A self-test on a small helical binder for a heavy metal-associated domain

The surface that the binder covers on this target is a mixed patch. One helix supplies much of it, and a second short helical stretch, some loop and a strand residue complete it. Positive and negative charges both lie there, alongside small residues that leave room for larger side chains. The target is a heavy metal-associated domain-containing protein from Microbacterium, and the binder is a 64-residue minibinder. The structures and the verdicts here are all computed; nobody has measured binding.

Target sequence: MTALRTQRRPNEAMKVEAMKGEAMNEQSYAVEGMTCAHCAGAVDREVRRIEGVADVRVDVAAGIVTVSSASAIADADVVAAVDDAGYTVVSGR

Starting binder sequence: PSPDEEFDRRYLRYLRRYRRAFLRGMSAEEVERRMREEIPDPELRQHVLEAFERWLRRLRRRAQ

Backbone model:
């Protein structure tokens, strides 16, 4: 297997941060505008529609959405899904 | 499905509909008027309205 010779996709570090002990990526996003339980459900529903997403956790109090997947999910797809749900991924730290 | 799941499903369906109408040329004022006519549940209507207005503000920032 010569995959180590292949050009890396952007944000390789984000992919690695998700996994030790299981074959799942976890990616977390700060999301503005989530103030209630309905916010969490709508975001969960839209993000689960992204191909490859295995699980979604929404922490409304922290304003954080965590996406679990076998393969890394493009940040742009998560940003679009959150926007479709009526909220906004906050770019930043 | 639970009542919260049904609420979320309707919310997303309405939000998608009204955003599409706006992008096709309907004014924001007309979209909001139609929300009042078409969404009888006041909690759902308010939730859709707030999301639509947040989205519109984001679009206007991008156009700047």
């Amino acid at each position: 297997m010569t995959a180590l010779r292949t050009q890396r996709r952007p944000n390789e570090a984000m992919k690695v941060e998700a996994m030790k002990g299981e074959a799942m990526n976890e990616q977390s996003y700060a999301v503005e505008g989530m103030t209630c339980a309905h916010c969490a459900g709508a975001v969960d529903r839209e993000v689960r529609r992204i191909e490859g997403v295995a699980d979604v956790r929404v922490d409304v109090a922290a304003g954080i959405v965590t996406v679990s997947s076998a393969s890394a999910i493009a940040d742009a797809d998560v940003v679009a899904a959150v926007d479709d749900a009526g909220y906004t991924v906050v770019s930043g730290r | 499905p639970s009542p919260d799941e049904e609420f979320d499903r309707r919310y997303l369906r309405y939000l998608r509909r009204y955003r599409r109408a706006f992008l096709r040329g309907m004014s924001a004022e007309e979209v909001e008027r139609r929300m009042r006519e078409e969404i009888p549940d006041p909690e759902l209507r308010q939730h859709v309205l707030e999301a639509f207005e947040r989205w519109l503000r984001r679009l206007r920032r991008r156009a700047q």

In the starting model, binder helices 1 and 3 make the contacts. From helix 1, Phe7 lies against target His38, Tyr11 and Leu12 cover target Ala42 and Ala85, and Arg19 pairs with target Asp83. From helix 3, Glu43 and His47 meet target His38, Arg54 reaches target Gly86 and Tyr87, and Arg58 meets target Asp83 and Thr88. Each variant below is compared with the reference, meaning the best design up to that point. Try to guess each answer before reading it.

Q: On binder helix 1, Asp4 grazes target His38, and Leu15 lightly touches target Asp84, Ala85 and Gly86. How would predicted binding shift if the binder took on D4G and L15F together?

A: It would probably weaken, so the reference stays as it is. Phe15 makes fuller contact with Asp84, Ala85 and Gly86, and Gly4 still only grazes His38. Arg19 gains a salt bridge with target Asp84 but loses its hydrogen bond to the backbone of Asp83, and His47 no longer rests on His38. The contacts don't settle which swap does the harm.

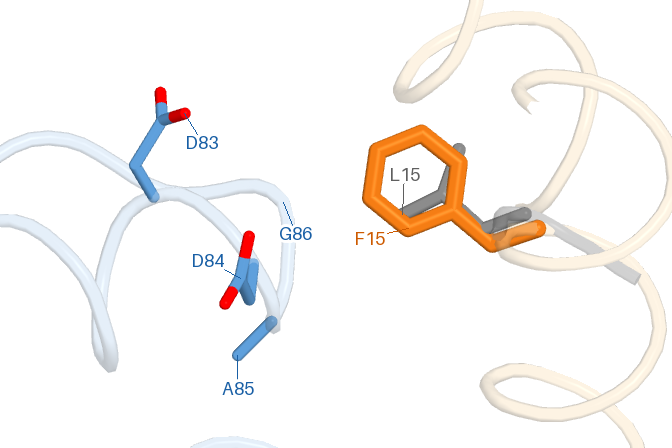
Close-up of L15F, with the old side chain in gray, the new one in orange and target residues Asp83, Asp84, Ala85 and Gly86 in blue. In every panel, a dashed line is a polar contact in that particular model; only those that persist from model to model count as bonds in the text.

Q: Arg54, on binder helix 3, hydrogen-bonds to the backbone of target Gly86 and lies against target Tyr87. Is the R54F variant predicted to be worse at binding than the reference?

A: Yes, much worse, and the swap is dropped. Phe54 turns up against target Glu32 and Gly33 instead. Tyr11 gains a hydrogen bond to target Tyr87, while Arg58 loses its salt bridge with target Asp83. A likely reason is that phenylalanine's side chain cannot replace arginine's hydrogen bond.

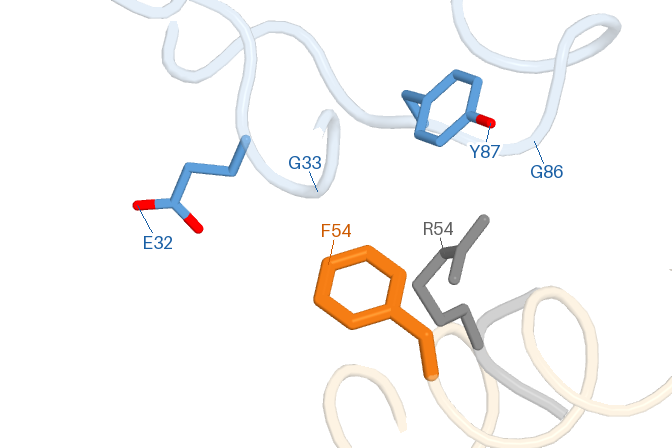
Close-up of R54F with target residues Glu32, Gly33, Gly86 and Tyr87.

Q: Asp8 on helix 1 sits against target Gly41. Arg58 on helix 3 forms a salt bridge with target Asp83, and it also hydrogen-bonds to and lies against target Thr88. Would a variant with D8E and R58Q be expected to bind less well than the reference?

A: Yes, far less well, so neither swap is kept. Glu8 looks productive, touching His38 and Gly41 and forming a salt bridge with target Arg45. Gln58, however, has only slight contact with Asp83 and Thr88, and Glu43 loses its hydrogen bond to His38. Glutamine carries no charge to pair with Asp83, which may outweigh the gain, though the two swaps are not separated.

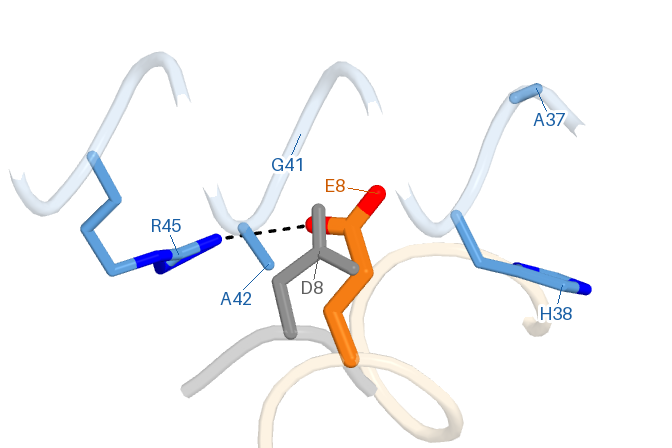
Close-up of D8E with target residues Ala37, His38, Gly41, Ala42 and Arg45.

Q: Glu5 on helix 1 grazes target Arg45, and Ala51 on helix 3 grazes target Gly86. E5Y with A51Q: keep or toss, going by predicted binding?

A: Toss; predicted binding worsens sharply. The model gives no reliable placement for Tyr5 or Gln51, so there are no new contacts to read. Losing a negative charge near Arg45 may contribute, but the pair leaves the cause open.

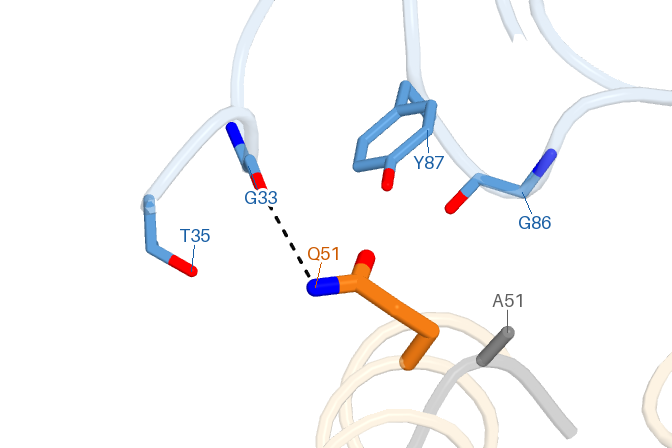
Close-up of A51Q with target residues Gly33, Thr35, Gly86 and Tyr87.

Q: Asp4 on helix 1 still only grazes target His38, and Arg62 on helix 3 has no lasting contact with the target. Hey, D4E plus R62A: good idea or bad idea for predicted binding?

A: Good idea; predicted affinity rises. Both swaps carry forward into a new reference. Glu4 now hydrogen-bonds to His38, while Ala62 stays clear of the target. The longer acidic side chain probably helps by reaching the histidine, but what R62A adds is unknown.

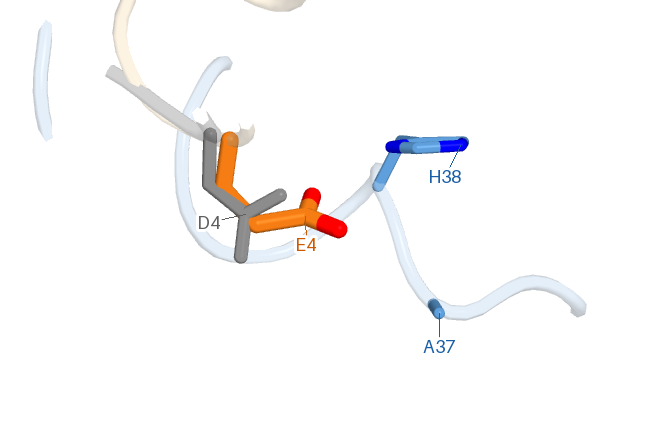
Close-up of D4E with target residues Ala37 and His38.

Q: Tyr11, on helix 1, covers target Ala42 and Ala85 and hydrogen-bonds to the backbone of Ala85. Arg19, on the same helix, forms a salt bridge with target Asp83 and hydrogen-bonds to its backbone. How would predicted binding shift with Y11L and R19W?

A: It would likely weaken a great deal, and the reference is unchanged. Neither new side chain has a trustworthy position. Leucine has no polar group to replace tyrosine's hydrogen bond, and tryptophan has no charge to offer Asp83; either loss could matter.

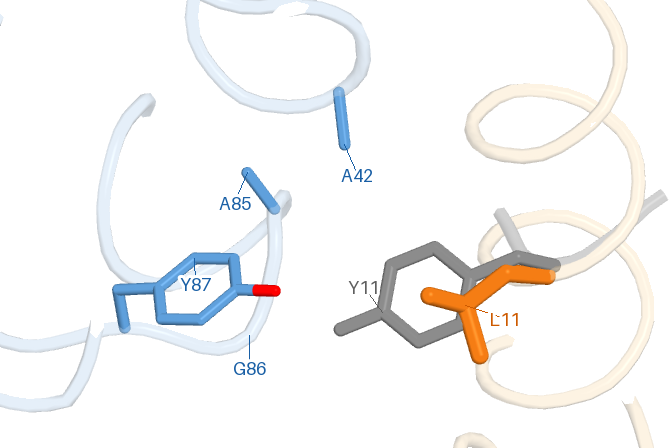
Close-up of Y11L, the variant laid onto the earlier design's pose, with target residues Ala42, Ala85, Gly86 and Tyr87.

Q: Arg9 on helix 1 lies against target Arg45, two positive charges close together. Is the R9I variant predicted to be worse at binding than the reference?

A: No, it is predicted to be better, and Ile9 joins the reference. It still rests against Arg45. With a single swap the credit is clear, and the likely reason is that a neutral side chain removes the repulsion between like charges.

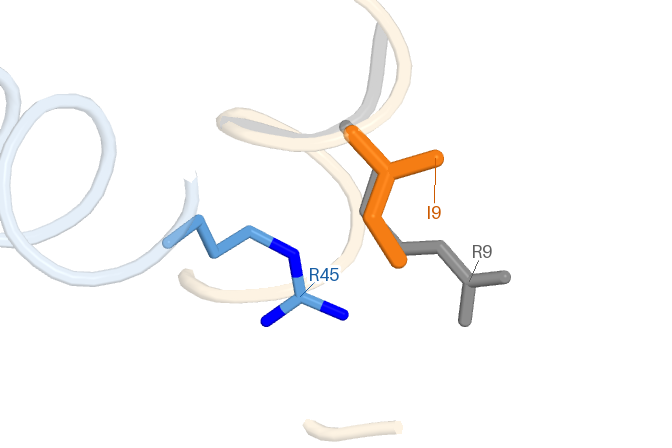
Close-up of R9I with target residue Arg45.

Q: Leu15, on helix 1, lightly touches target Asp84, Ala85 and Gly86. Would the L15V variant be expected to bind less well than the reference?

A: Yes, far less well, so leucine stays. Val15 keeps only a slight touch on Asp84, and His47 on helix 3 loses its hydrogen bond to target Tyr87. Valine is smaller and probably reaches less of the surface, though such light contacts hardly account for so large a predicted drop.

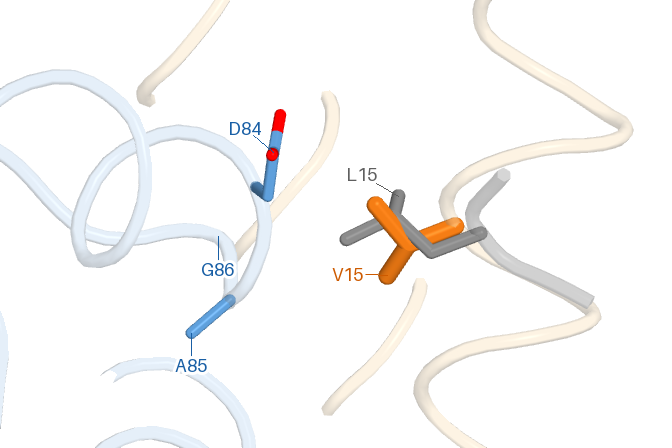
Close-up of L15V with target residues Asp84, Ala85 and Gly86.

Q: Leu15 comes up again, this time with Glu43 of helix 3, which hydrogen-bonds to target His38. L15M with E43W: keep or toss, by predicted binding?

A: Toss; predicted binding falls steeply. Neither Met15 nor Trp43 is placed with any confidence. Tryptophan gives up the negative charge beside His38, a plausible cost, but the methionine may share the blame.

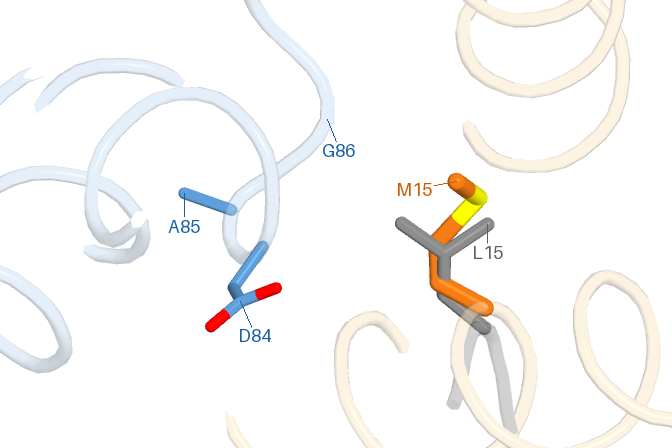
Close-up of L15M with target residues Asp84, Ala85 and Gly86.

Q: Arg19 on helix 1 holds target Asp83 through a salt bridge and a hydrogen bond to its backbone. Hey, R19L on its own: good idea or bad idea for predicted binding?

A: Bad idea; predicted binding drops heavily, and arginine stays. Leu19 has no dependable position in the model. Here the swap stands alone, and the inference is simple: leucine is uncharged and nonpolar, so it can make neither of arginine's bonds to Asp83.

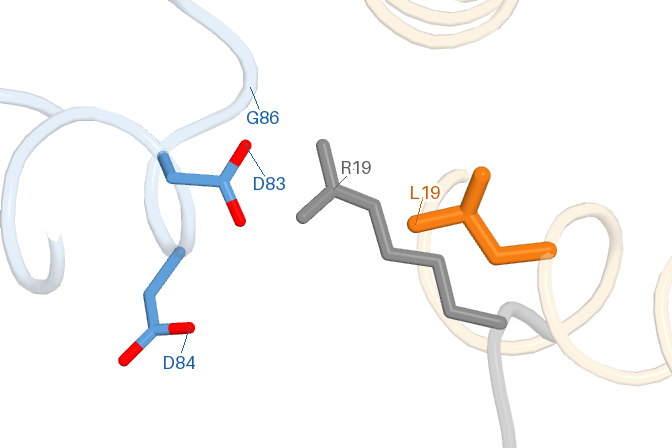
Close-up of R19L with target residues Asp83, Asp84 and Gly86.

Q: Arg54 on helix 3 still hydrogen-bonds to the backbone of target Gly86 and lies against target Tyr87. How would predicted binding shift with R54L?

A: It would probably weaken severely, so the swap is not adopted. Leu54 keeps no lasting contact with the target, and His47 loses its hydrogen bond to Tyr87. As with phenylalanine here, the likely problem is a side chain that cannot hydrogen-bond to Gly86.

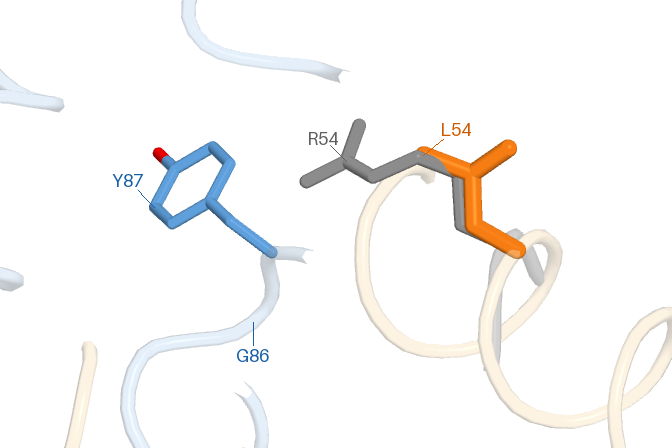
Close-up of R54L with target residues Gly86 and Tyr87.

Q: Tyr11 covers target Ala42 and Ala85 and bonds to the backbone of Ala85, while Arg19 grips target Asp83. Both sit on helix 1. Is a variant with Y11V and R19H predicted to be worse than the reference?

A: Yes, much worse, and both original residues remain. The model cannot place Val11 or His19 reliably. Valine is small and nonpolar, so it probably gives up both the broad contact and the hydrogen bond of tyrosine, but the histidine may hurt as well.

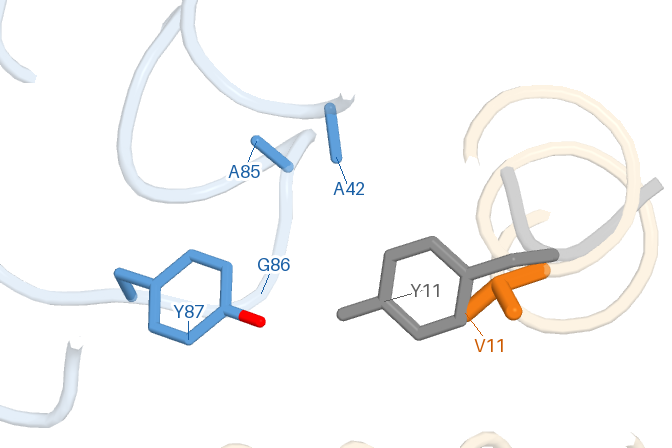
Close-up of Y11V, the variant laid onto the earlier design's pose, with target residues Ala42, Ala85, Gly86 and Tyr87.

Q: Phe7 rests against target His38 and Ile9 against target Arg45, both from helix 1. Would a variant with F7G and I9R be expected to bind less well than the reference?

A: Yes, far less well; Phe7 and Ile9 both stay. Neither replacement has a believable position. Glycine has no side chain to lay against His38, and arginine brings a positive charge back towards Arg45. Both changes probably cost something, in unknown shares.

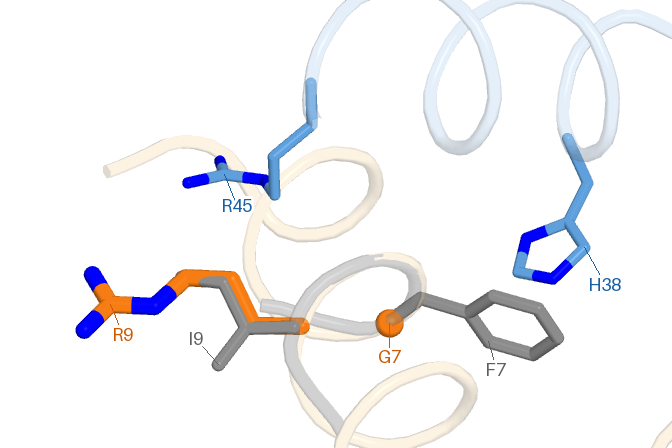
Close-up of I9R and F7G with target residues His38 and Arg45.

Q: Tyr11 on helix 1 covers target Ala42 and Ala85 and bonds to the backbone of Ala85, and Glu43 on helix 3 hydrogen-bonds to target His38. Y11D with E43D: keep or toss, by predicted binding?

A: Toss; predicted binding worsens greatly. Neither aspartate is placed with confidence. Asp11 swaps a large aromatic ring for a small charged group facing two alanines, a likely penalty. Asp43 keeps the charge but is shorter, and its own effect is not isolated.

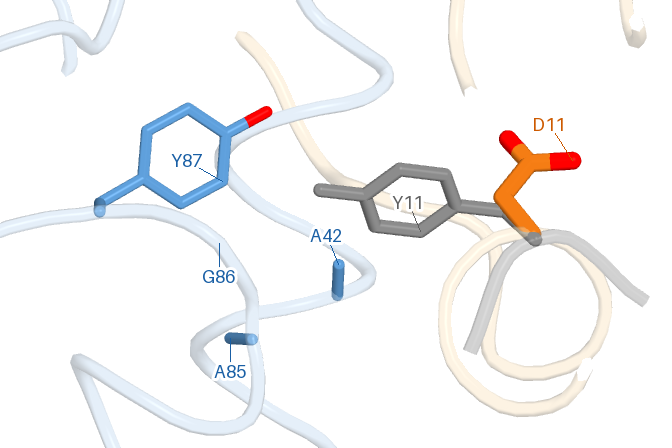
Close-up of Y11D, the variant laid onto the earlier design's pose, with target residues Ala42, Ala85, Gly86 and Tyr87.

Q: On helix 3, Trp55 only grazes target Asp83. Arg58 forms a salt bridge with that same aspartate, and it hydrogen-bonds to and lies against target Thr88. Hey, W55F plus R58K: good idea or bad idea for predicted binding?

A: Good idea; predicted affinity rises, and both swaps enter the reference. Lys58 keeps the salt bridge with Asp83 and the contact with Thr88, but not the hydrogen bond. Phe55 has no lasting contact with the target. Keeping the positive charge explains why little is lost; the contacts don't show where the gain comes from.

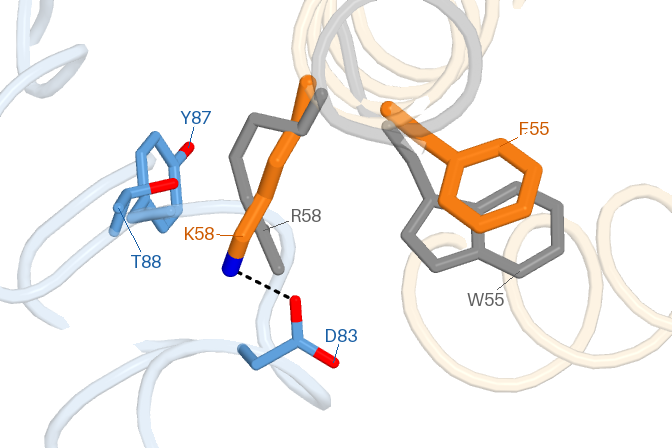
Close-up of R58K and W55F with target residues Asp83, Tyr87 and Thr88.

Q: Ile9 lies against target Arg45, and Arg19 pairs with target Asp83 and bonds to its backbone, both from helix 1. How would predicted binding shift with I9R and R19K?

A: It would likely weaken, so neither swap is taken up. Lys19 preserves both of arginine's bonds to Asp83. Arg9 puts like charges near each other again at Arg45, and His47 loses its hydrogen bond to Tyr87. The returning charge is the likelier culprit, though the lysine is not cleared.

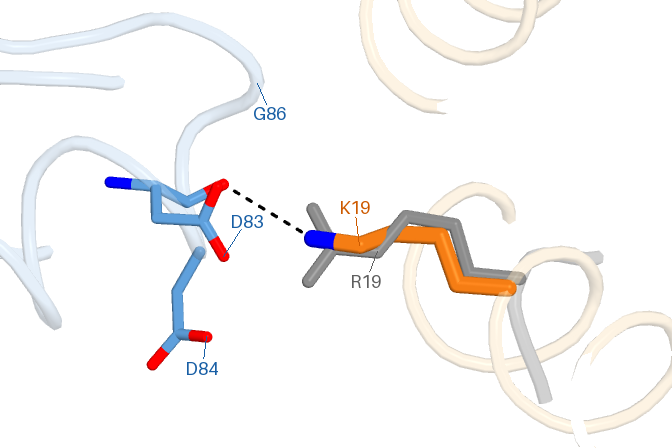
Close-up of R19K with target residues Asp83, Asp84 and Gly86.

Q: Arg19 on helix 1 still holds target Asp83 by its salt bridge and backbone hydrogen bond. Is the R19N variant predicted to be worse than the reference?

A: Yes, it is predicted to be worse, and arginine stays. Asn19 has no lasting contact with the target, although Lys58 picks up a hydrogen bond to Thr88. Asparagine is polar but uncharged and shorter, which probably leaves Asp83 without its partner at this position.

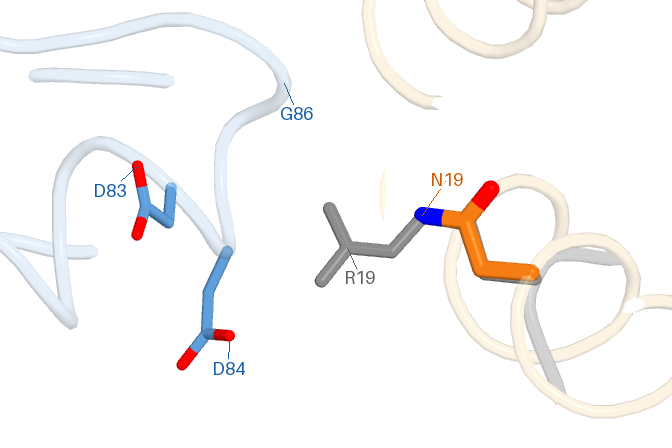
Close-up of R19N with target residues Asp83, Asp84 and Gly86.

Q: Ile9 rests against target Arg45, and Tyr11 covers target Ala42 and Ala85 while bonding to the backbone of Ala85. Would a variant with I9V and Y11R be expected to bind less well than the reference?

A: Yes, far less well, and neither swap is kept. The model offers no secure position for Val9 or Arg11. Arginine lacks tyrosine's aromatic ring, a likely loss against the two alanines, but the valine may contribute too.

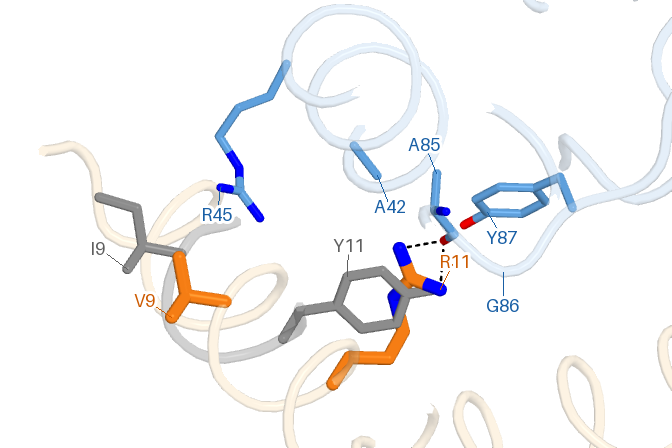
Close-up of Y11R and I9V with target residues Ala42, Arg45, Ala85, Gly86 and Tyr87.

The overall best is therefore the reference carrying D4E, R9I, W55F, R58K and R62A, which is predicted to bind far better than the starting design. Its modelled interface is confident, although Glu4's hydrogen bond to His38 is no longer among the contacts.

Final binder sequence: PSPEEEFDIRYLRYLRRYRRAFLRGMSAEEVERRMREEIPDPELRQHVLEAFERFLRKLRRAAQ

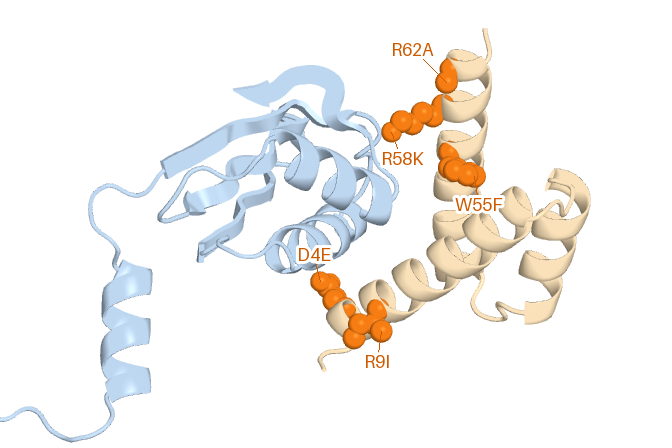
The whole final complex, with the target in pale blue, the binder in pale orange and the side chains that differ from the start shown as orange spheres.

What does this target want from a binder? The predictions favor a positive side chain at position 19, facing target Asp83. Leucine and asparagine each fail there alone, while lysine keeps the contacts but is tested only beside another swap. Position 58 also faces Asp83, and lysine serves there in the best design. The loss of charge with glutamine coincides with a large predicted drop, in company with D8E.

Position 54 favors arginine, which reaches the backbone of Gly86 and lies against Tyr87; phenylalanine and leucine each fail there alone. Position 9, beside target Arg45, favors neutral, greasy isoleucine over arginine. Position 11 appears to want tyrosine against Ala42 and Ala85, since leucine, valine, aspartate and arginine all coincide with large predicted losses, but always alongside a second swap. Leucine suits position 15: valine fails alone, and phenylalanine and methionine fail in company.

Around target His38, the predictions lean towards Phe7 and an acidic residue at position 43, with less certainty because their replacements are tested only in pairs. The things to avoid are a positive charge next to Arg45, an uncharged residue opposite Asp83, and a side chain at position 54 that cannot hydrogen-bond to Gly86. Fuller contact alone is no guarantee of a better prediction, as the variant with Phe15 shows.